# A helical minibinder against a bacterial RCK domain protein

This site on a bacterial RCK N-terminal domain-containing protein posed a mixed chemical problem. Greasy phenylalanine and methionine side chains lay among carboxylates, lysines and exposed backbone, so a binder had to cover a nonpolar surface while leaving the neighbouring polar groups with partners or water.

Target sequence: MQLIGYDLVPYEQLNFIQSERHICANCLFKFDENLIDIAVKQGVEFSVICEDLSEAIIANATKAKFIICDTKNAKNFVKMAEFYMFDSKIACVIKDSSELEKLANLGVDTAIFTKGIKNGNF

Starting binder: MTLRQAEQNKHRAKRAAQHRVDQLQRRGLSMDQINQDPEVQRLRRAWRQARRELEAAERAARRAQQQ

Computed backbone of the complex, before any changes:
């Protein structure tokens, strides 16, 4: 499992954005087809917060780096990503290391600590 | 391993795993039955390893550009 925002392990911070004028390297946004289209056309790395499997399928097909989901949904996201061998990584946002065992049991690829996200309220 | 070699290895491993999955799907196996297949499990492990190696090669290439 990869760790983002845990200082003992090197990481790059994800840049949370809410509009296309802020599209940047390593940006993160809630699923939005317009933001995805712009990020792909600019050739920047991006990650997508997905609320359901349909959004995750689209995020993977458009080559999102991380597909971020709620822990309630993580088991189904991981099952689908494993079956279809997603190149995108399934991730969950956590507050501290006490949550790592839960994420490991769910089979997520990446744990993202809140300080691993710039400009986000996670 | 070079970035190109790591990319080729990941693509090859994914194709092998997908081919086995496709065979089992054509036989009418469910997702759960496919996930329990020992050859699928072996091929998926090989794909995950190739994906980790590609990520390591990409990090190394970025560091070399910064020096």
């Amino acid at each position: 499992m990869q760790l983002i925002g845990y200082d003992l392990v090197p990481y790059e911070q994800l840049n949370f954005i809410q509009s296309e004028r802020h599209i940047c390297a390593n940006c993160l946004f809630k699923f939005d087809e317009n933001l995805i289209d712009i990020a792909v056309k600019q050739g920047v790395e991006f990650s997508v917060i997905c609320e359901d499997l349909s959004e995750a399928i689209i995020a993977n097909a458009t080559k999102a780096k991380f597909i971020i989901c709620d822990t309630k949904n993580a088991k189904n996201f991981v099952k689908m990503a494993e079956f279809y061998m997603f190149d995108s990584k399934i991730a969950c946002v956590i507050k501290d290391s006490s949550e790592l065992e839960k994420l490991a049991n769910l089979g997520v690829d990446t744990a993202i600590f809140t300080k691993g996200i710039k400009n986000g309220n996670f | 391993m070079t970035l190109r070699q790591a990319e080729q290895n990941k693509h090859r491993a994914k194709r092998a795993a997908q081919h086995r999955v496709d065979q089992l799907q054509r036989r009418g196996l469910s997702m759960d039955q496919i996930n329990q297949d020992p050859e699928v499990q072996r091929l998926r492990r090989a794909w995950r390893q190739a994906r980790r190696e590609l990520e390591a090669a990409e990090r190394a290439a970025r560091r070399a550009q910064q020096q």

All structures and binding effects described here were computed, not measured, and may be mistaken.

The binder had 67 residues, so any higher residue number belongs to the target; lower-numbered target residues are identified as such. In the starting model, binder helix 1 lay against Met85 and Asp87, helix 2 met Lys79 and Phe83, and helix 3 ran from Glu82 past the target loop to Asp109 and Lys89. Each candidate was made from the running best and compared with it.

## The Met85 loop and its charged flanks

The first candidate was Lys14Phe + Arg44Leu. On helix 1, Lys14 had paired with Asp87, rested on Met85 and hydrogen-bonded to its backbone. On helix 3, Arg44 had leaned on Glu82 and bonded to the backbone of Glu82 and Phe83. The modelled interface deteriorated sharply, and the binder could not be placed reliably. Both mutations removed hydrogen-bond donors, a plausible cause, though their shares could not be separated.

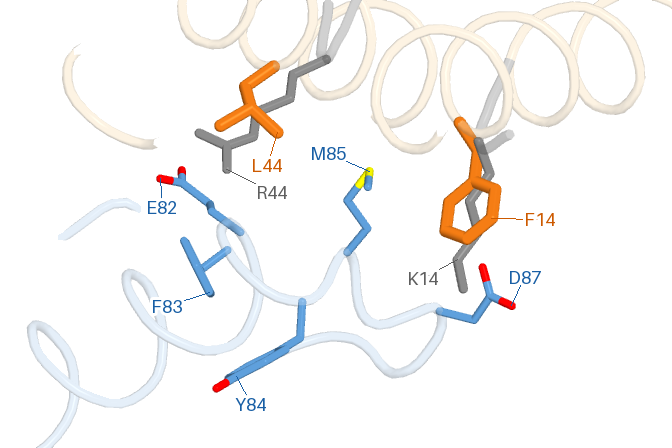
Lys14Phe + Arg44Leu near Glu82, Phe83, Met85 and Asp87, with old side chains gray, new ones orange and target residues blue. Only one of the repeated predictions is pictured each time, with dashes for its possible hydrogen bonds; the text follows the consensus of the predictions, so the two can differ.

Met31Thr + Arg48Lys + Glu55Thr changed a helix 2 methionine lying on Lys79 and Phe83, along with two helix 3 residues salt-bridged to Glu82 and Lys89, respectively. The modelled interface improved, and this became the running best. Thr31 still touched Phe83, Lys48 both paired with and lay against Glu82, and Thr55 hydrogen-bonded to Lys89. Binder Arg62 gained a salt bridge to target Glu12, although it also approached target Lys65. The smaller side chains may have fitted more easily, but none could be credited alone.

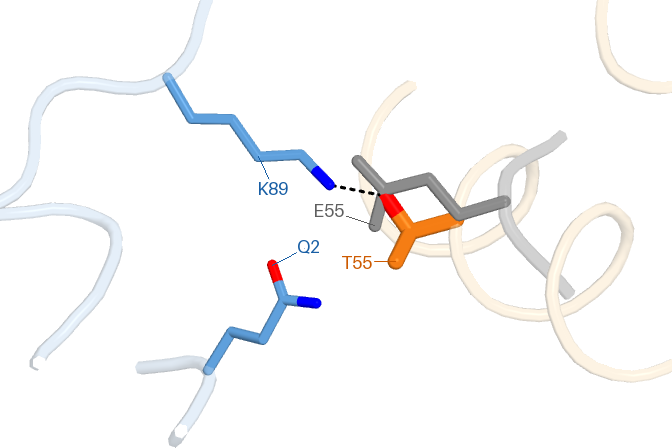
Glu55Thr beside target Gln2 and Lys89.

Next, Lys14Phe + Arg59Lys replaced the lysine holding Met85 and Asp87, and a helix 3 arginine that only grazed target Gln2, Leu3 and Pro10. The modelled interface deteriorated, leaving no dependable pose. Position 14 was the likelier cause, since a phenyl ring can supply neither a salt bridge nor a conventional hydrogen bond.

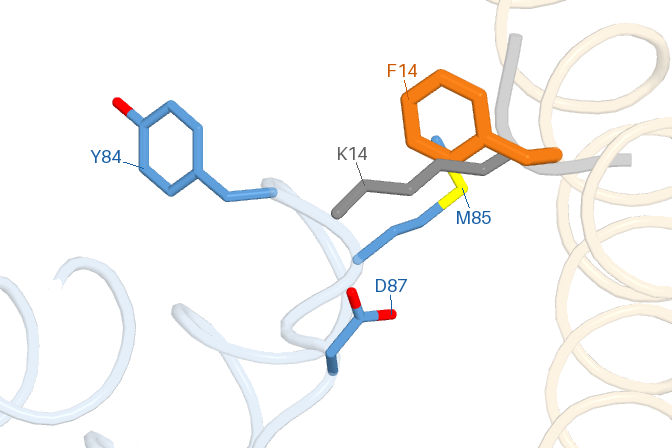
Lys14Phe with target Tyr84, Met85 and Asp87.

In Thr31Met + Trp47Tyr + Arg51Glu, the outgoing threonine had touched Phe83. On helix 3, Trp47 had covered Met85, while Arg51 had linked the Phe86 backbone to Asp109. Here the modelled interface deteriorated and the binder shifted. Met31 regained Lys79, Tyr47 bonded to Asp87 and Glu51 paired with Lys89, but binder residues 48, 55 and 62 lost polar contacts. Putting an acid where a cation had met Asp109 may have driven the rearrangement.

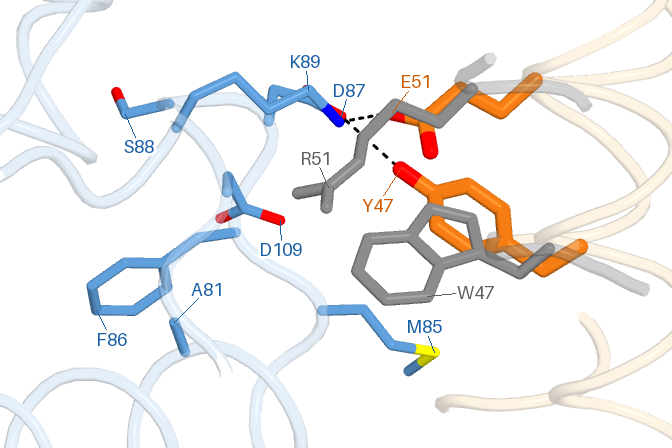
Trp47Tyr + Arg51Glu among target Met85, Phe86, Asp87, Lys89 and Asp109.

Lys14Ala + Lys48Asn exchanged the partners of Asp87 and Glu82. A large deterioration of the modelled interface followed, with no trustworthy placement. Withdrawing two positive charges from this acidic surface probably cost too much.

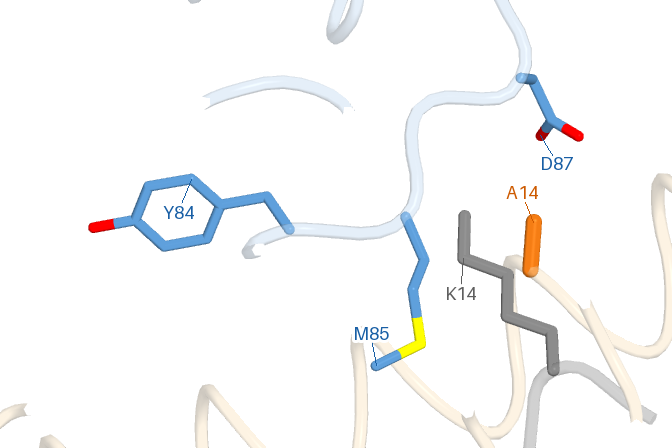
Lys14Ala facing target Tyr84, Met85 and Asp87.

Lys14Thr + Arg59Ser again altered the lysine on the loop and the peripheral arginine. The modelled interface deteriorated, although a pose survived. Thr14 only brushed Met85 and Asp87, and Ser59 had no lasting contact. Threonine presumably lacked both the reach and the charge to stand in for lysine.

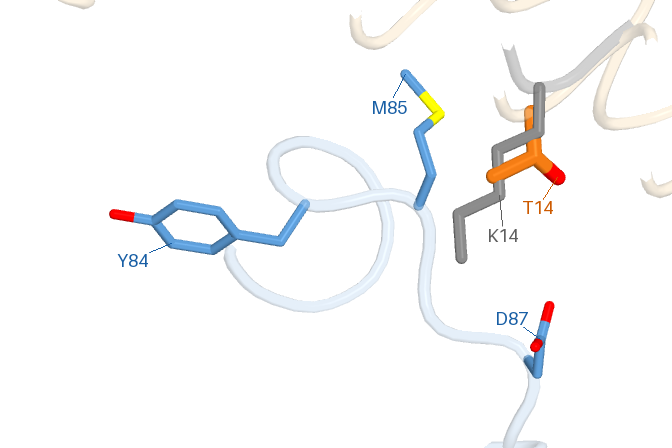
Lys14Thr near target Tyr84, Met85 and Asp87.

Lys14Arg + Thr31Met + Trp47His changed two residues resting on Met85, one also paired with Asp87, and the threonine on Phe83. The modelled interface deteriorated severely, and the binder's position became uncertain. Keeping the charge at 14 was not enough in this combination; arginine's shape or histidine's smaller, more polar ring could have been responsible.

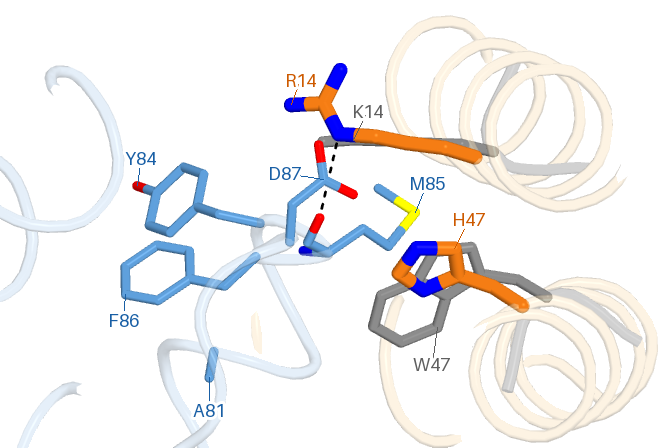
Lys14Arg + Trp47His around target Met85, Phe86 and Asp87.

With Trp47Lys + Arg51Ala, the mutations fell on the ring over Met85 and the arginine joining Phe86 to Asp109. The modelled interface deteriorated greatly, yielding no reliable complex. The middle of helix 3 had probably lost its nonpolar cover and its polar anchor together.

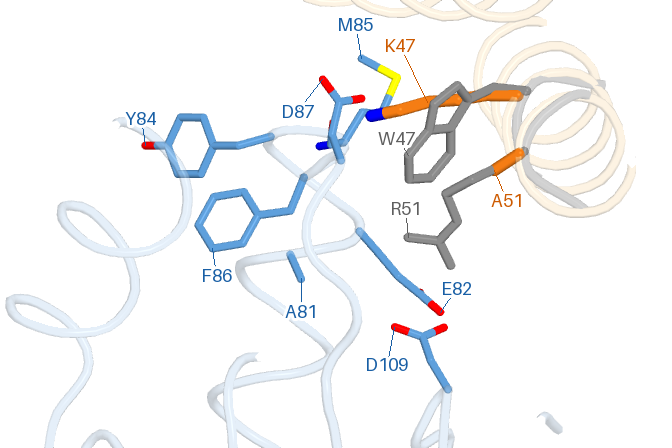
Trp47Lys + Arg51Ala laid onto the earlier design's pose, with target Met85, Phe86 and Asp109.

## Around Glu82 and Phe83

Arg44Gln + Trp47Phe replaced an arginine that touched Phe83 and bonded to the backbone there and at Glu82, together with the tryptophan on Met85. This improved the modelled interface, and both mutations were carried forward. Gln44 kept the bond to Glu82, while Phe47 contacted both Met85 and Phe86. Arg51 added contact with Asp87 and a bond to the Ser88 backbone, though Lys14 lost its backbone bond. A compact, wholly nonpolar ring may have let helix 3 settle better, but neither mutation was tested alone.

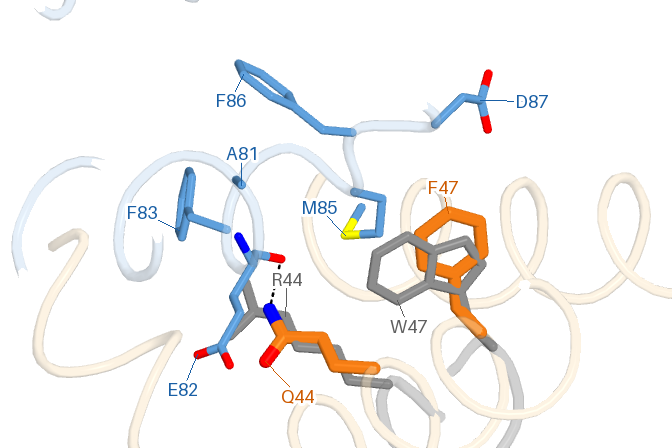
Arg44Gln + Trp47Phe against target Glu82, Phe83, Met85 and Phe86.

Asn35Met was a single mutation on helix 2, where asparagine had lain against Phe83. The modelled interface improved, and Met35 joined the running best. Its partner was unchanged, so the gain probably came from the quality of the contact: a flexible thioether suits an aromatic ring better than an amide that prefers water.

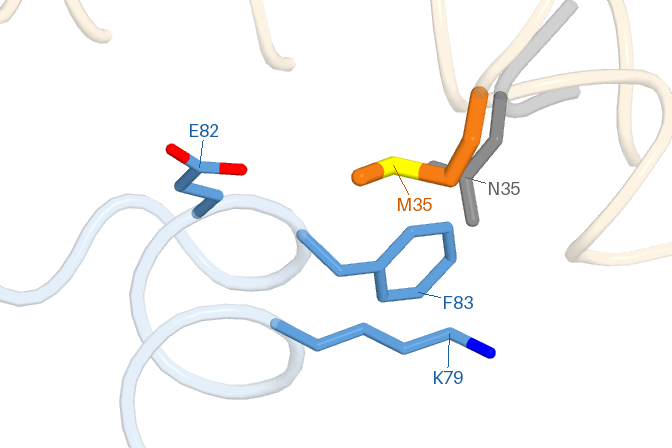
Asn35Met beside target Lys79, Glu82 and Phe83.

## Asp109 and the adjoining nonpolar patch

Met35Asn + Arg51Lys restored the amide on Phe83 and replaced the arginine that engaged Asp87, Asp109 and the backbone of Phe86 and Ser88. The modelled interface deteriorated. Lys51 kept the salt bridge and backbone bonds but no longer lay against Asp87, and binder Asp32 lost its pairing with Lys79. Undoing the favourable methionine could explain the result, so the cost of lysine itself remained unclear.

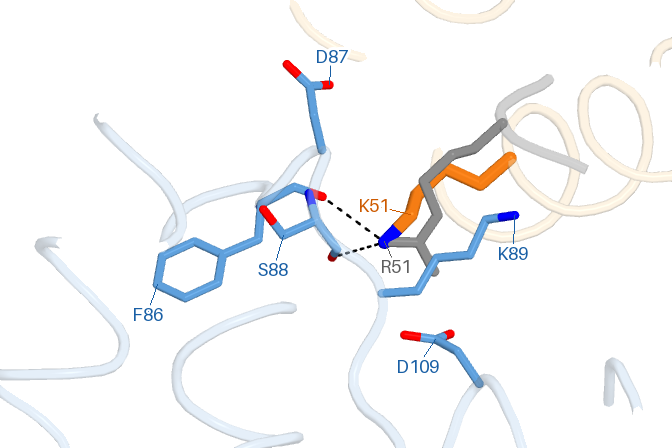
Arg51Lys with target Phe86, Asp87, Ser88 and Asp109.

Lys48Arg + Arg51Leu changed the cations facing Glu82 and Asp109. The modelled interface deteriorated steeply, and no convincing pose emerged. Arginine at 48 had paired with Glu82 in the starting design, which pointed suspicion at leucine, unable to satisfy either a carboxylate or the loop backbone.

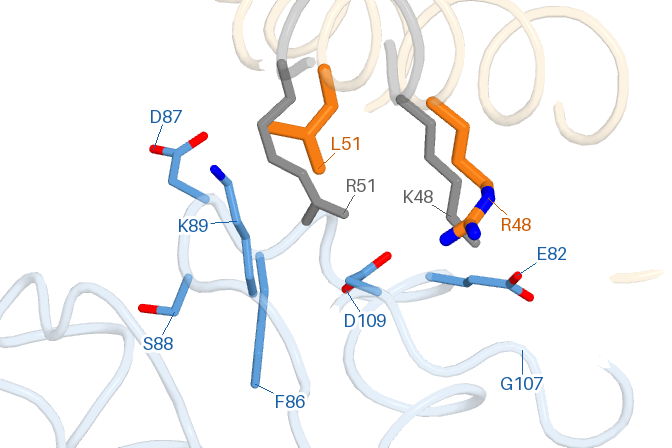
Lys48Arg + Arg51Leu near target Glu82, Phe86, Ser88 and Asp109.

Arg51Ala + Thr55Arg altered the same arginine and the threonine bonded to Lys89. Again the modelled interface deteriorated badly, without a settled pose. An arginine one turn along apparently could not replace the original, and it may also have been repelled by Lys89.

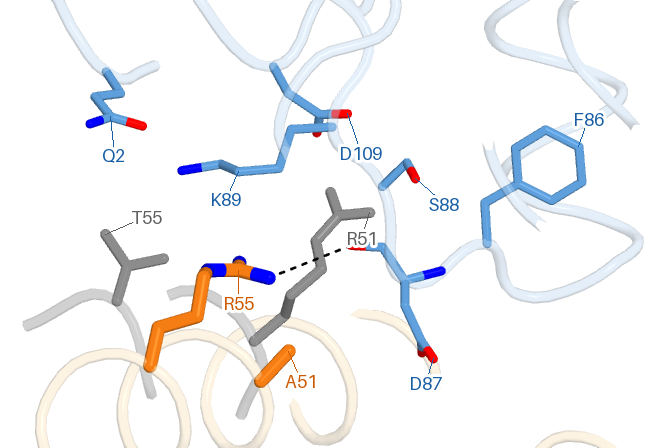
Arg51Ala + Thr55Arg alongside target Gln2, Phe86, Lys89 and Asp109.

Met35Gln + Phe47Lys exchanged the methionine on Phe83 and the ring on Met85 and Phe86. The deterioration of the modelled interface was large, and the binder could not be confidently positioned. Polar ends probably made poor partners for this greasy patch.

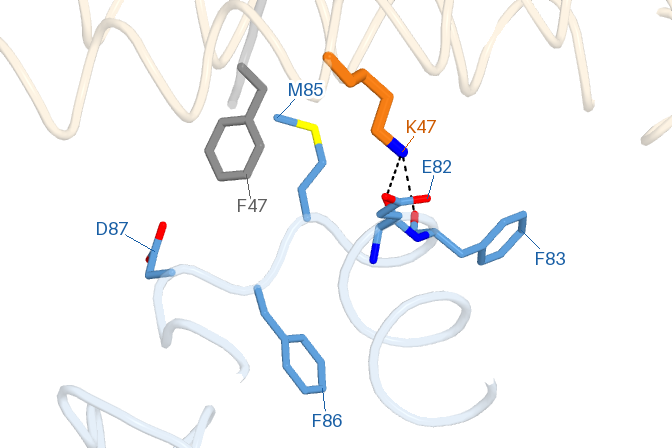
Phe47Lys facing target Phe83, Met85 and Phe86.

In Met35Leu + Lys48Val, the original residues had met Phe83 and Glu82, respectively. The modelled interface deteriorated sharply, though it retained a pose. Leu35 touched Lys79 and Phe83, whereas Val48 made no persistent contact. Losing the salt bridge to Glu82 seemed the likelier explanation, although a poorer fit of branched leucine could not be excluded.

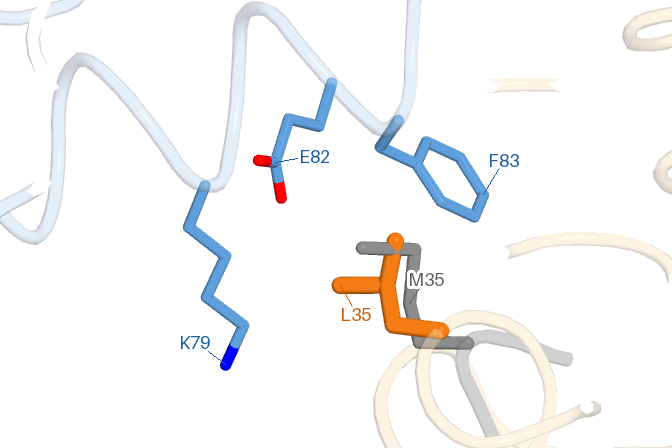
Met35Leu with target Lys79, Glu82 and Phe83.

## Helix 1 beside Met85 and Asp87

His11Glu + Ala17Gly changed a histidine with no stable target contact and an alanine resting on Met85. The modelled interface improved, making this the running best. Glu11 sat near the like-charged Asp87, Gly17 scarcely reached Met85, and Lys14 and Gln18 also loosened from that methionine, while Gln44 gained contact with the Glu82 residue beyond its backbone bond. These contacts did not explain the improvement.

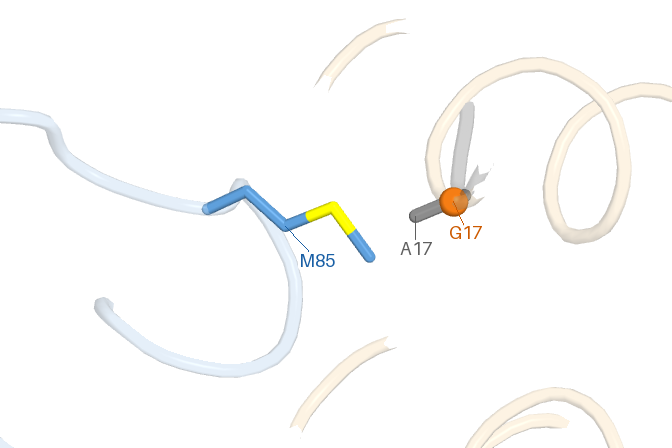
Ala17Gly next to target Met85.

Lys10Ala + Phe47Ser + Arg59Lys replaced another partner of Asp87, the ring on Met85 and Phe86, and the arginine skimming target Gln2, Ile4 and Pro10. The modelled interface deteriorated severely, with no credible pose. Loss of the ring, the salt bridge or both probably mattered more than the conservative change at the edge.

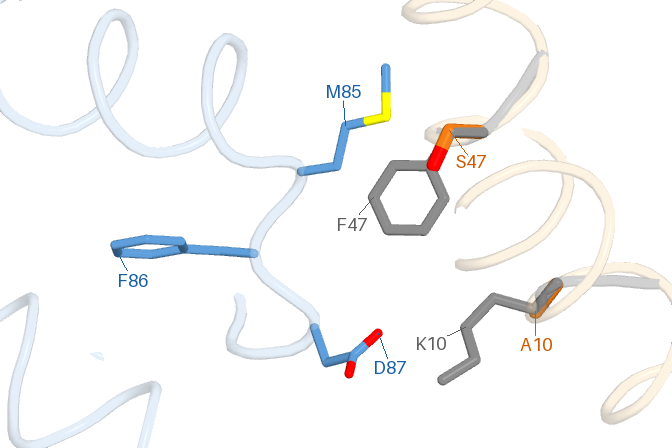
Lys10Ala + Phe47Ser laid onto the earlier design's pose, with target Met85, Phe86 and Asp87.

Gln18Met altered a glutamine that by then only grazed Tyr84 and Met85. The modelled interface was essentially unchanged, and the running best stood. Met18 made only glancing contact with Met85, presumably too little for its nonpolar character to pay off.

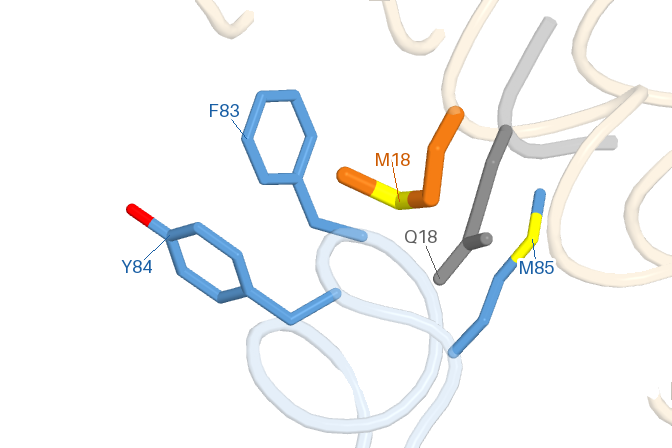
Gln18Met near target Phe83, Tyr84 and Met85.

## The interface as a whole

The overall best design carried His11Glu + Ala17Gly + Met31Thr + Asn35Met + Arg44Gln + Trp47Phe + Arg48Lys + Glu55Thr. Its modelled interface was confidently predicted and had improved greatly over the start.

Final binder: MTLRQAEQNKERAKRAGQHRVDQLQRRGLSTDQIMQDPEVQRLQRAFKQARRELTAAERAARRAQQQ

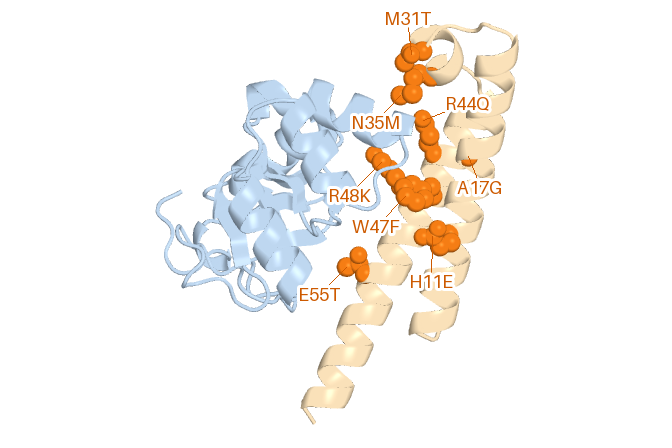
The whole final complex, with the target pale blue, the binder pale orange and side chains that differ from the start as orange spheres.

The predictions favoured nonpolar cover over the target's greasy centre. Methionine at binder position 35, the only gain isolated by a single mutation, joined Val21, Thr31 and Ile34 around Phe83, while phenylalanine at 47 covered Met85 and Phe86. Around that centre they favoured long cations facing the acids: lysines at 10 and 14 for Asp87, lysine at 48 for Glu82, and arginine at 51 for Asp109 and the loop backbone. Neutral hydrogen-bonding side chains sufficed at 44 and 55, and outlying salt bridges joined binder Asp32 to Lys79 and binder Arg62 to target Glu45.

The predictions argued against replacing Lys14, removing the positive charge at 48 or 51, and putting a small, polar or charged residue at 47. Those warnings all came from combined mutations, so they were firmer as a pattern than as a verdict on any single substitution.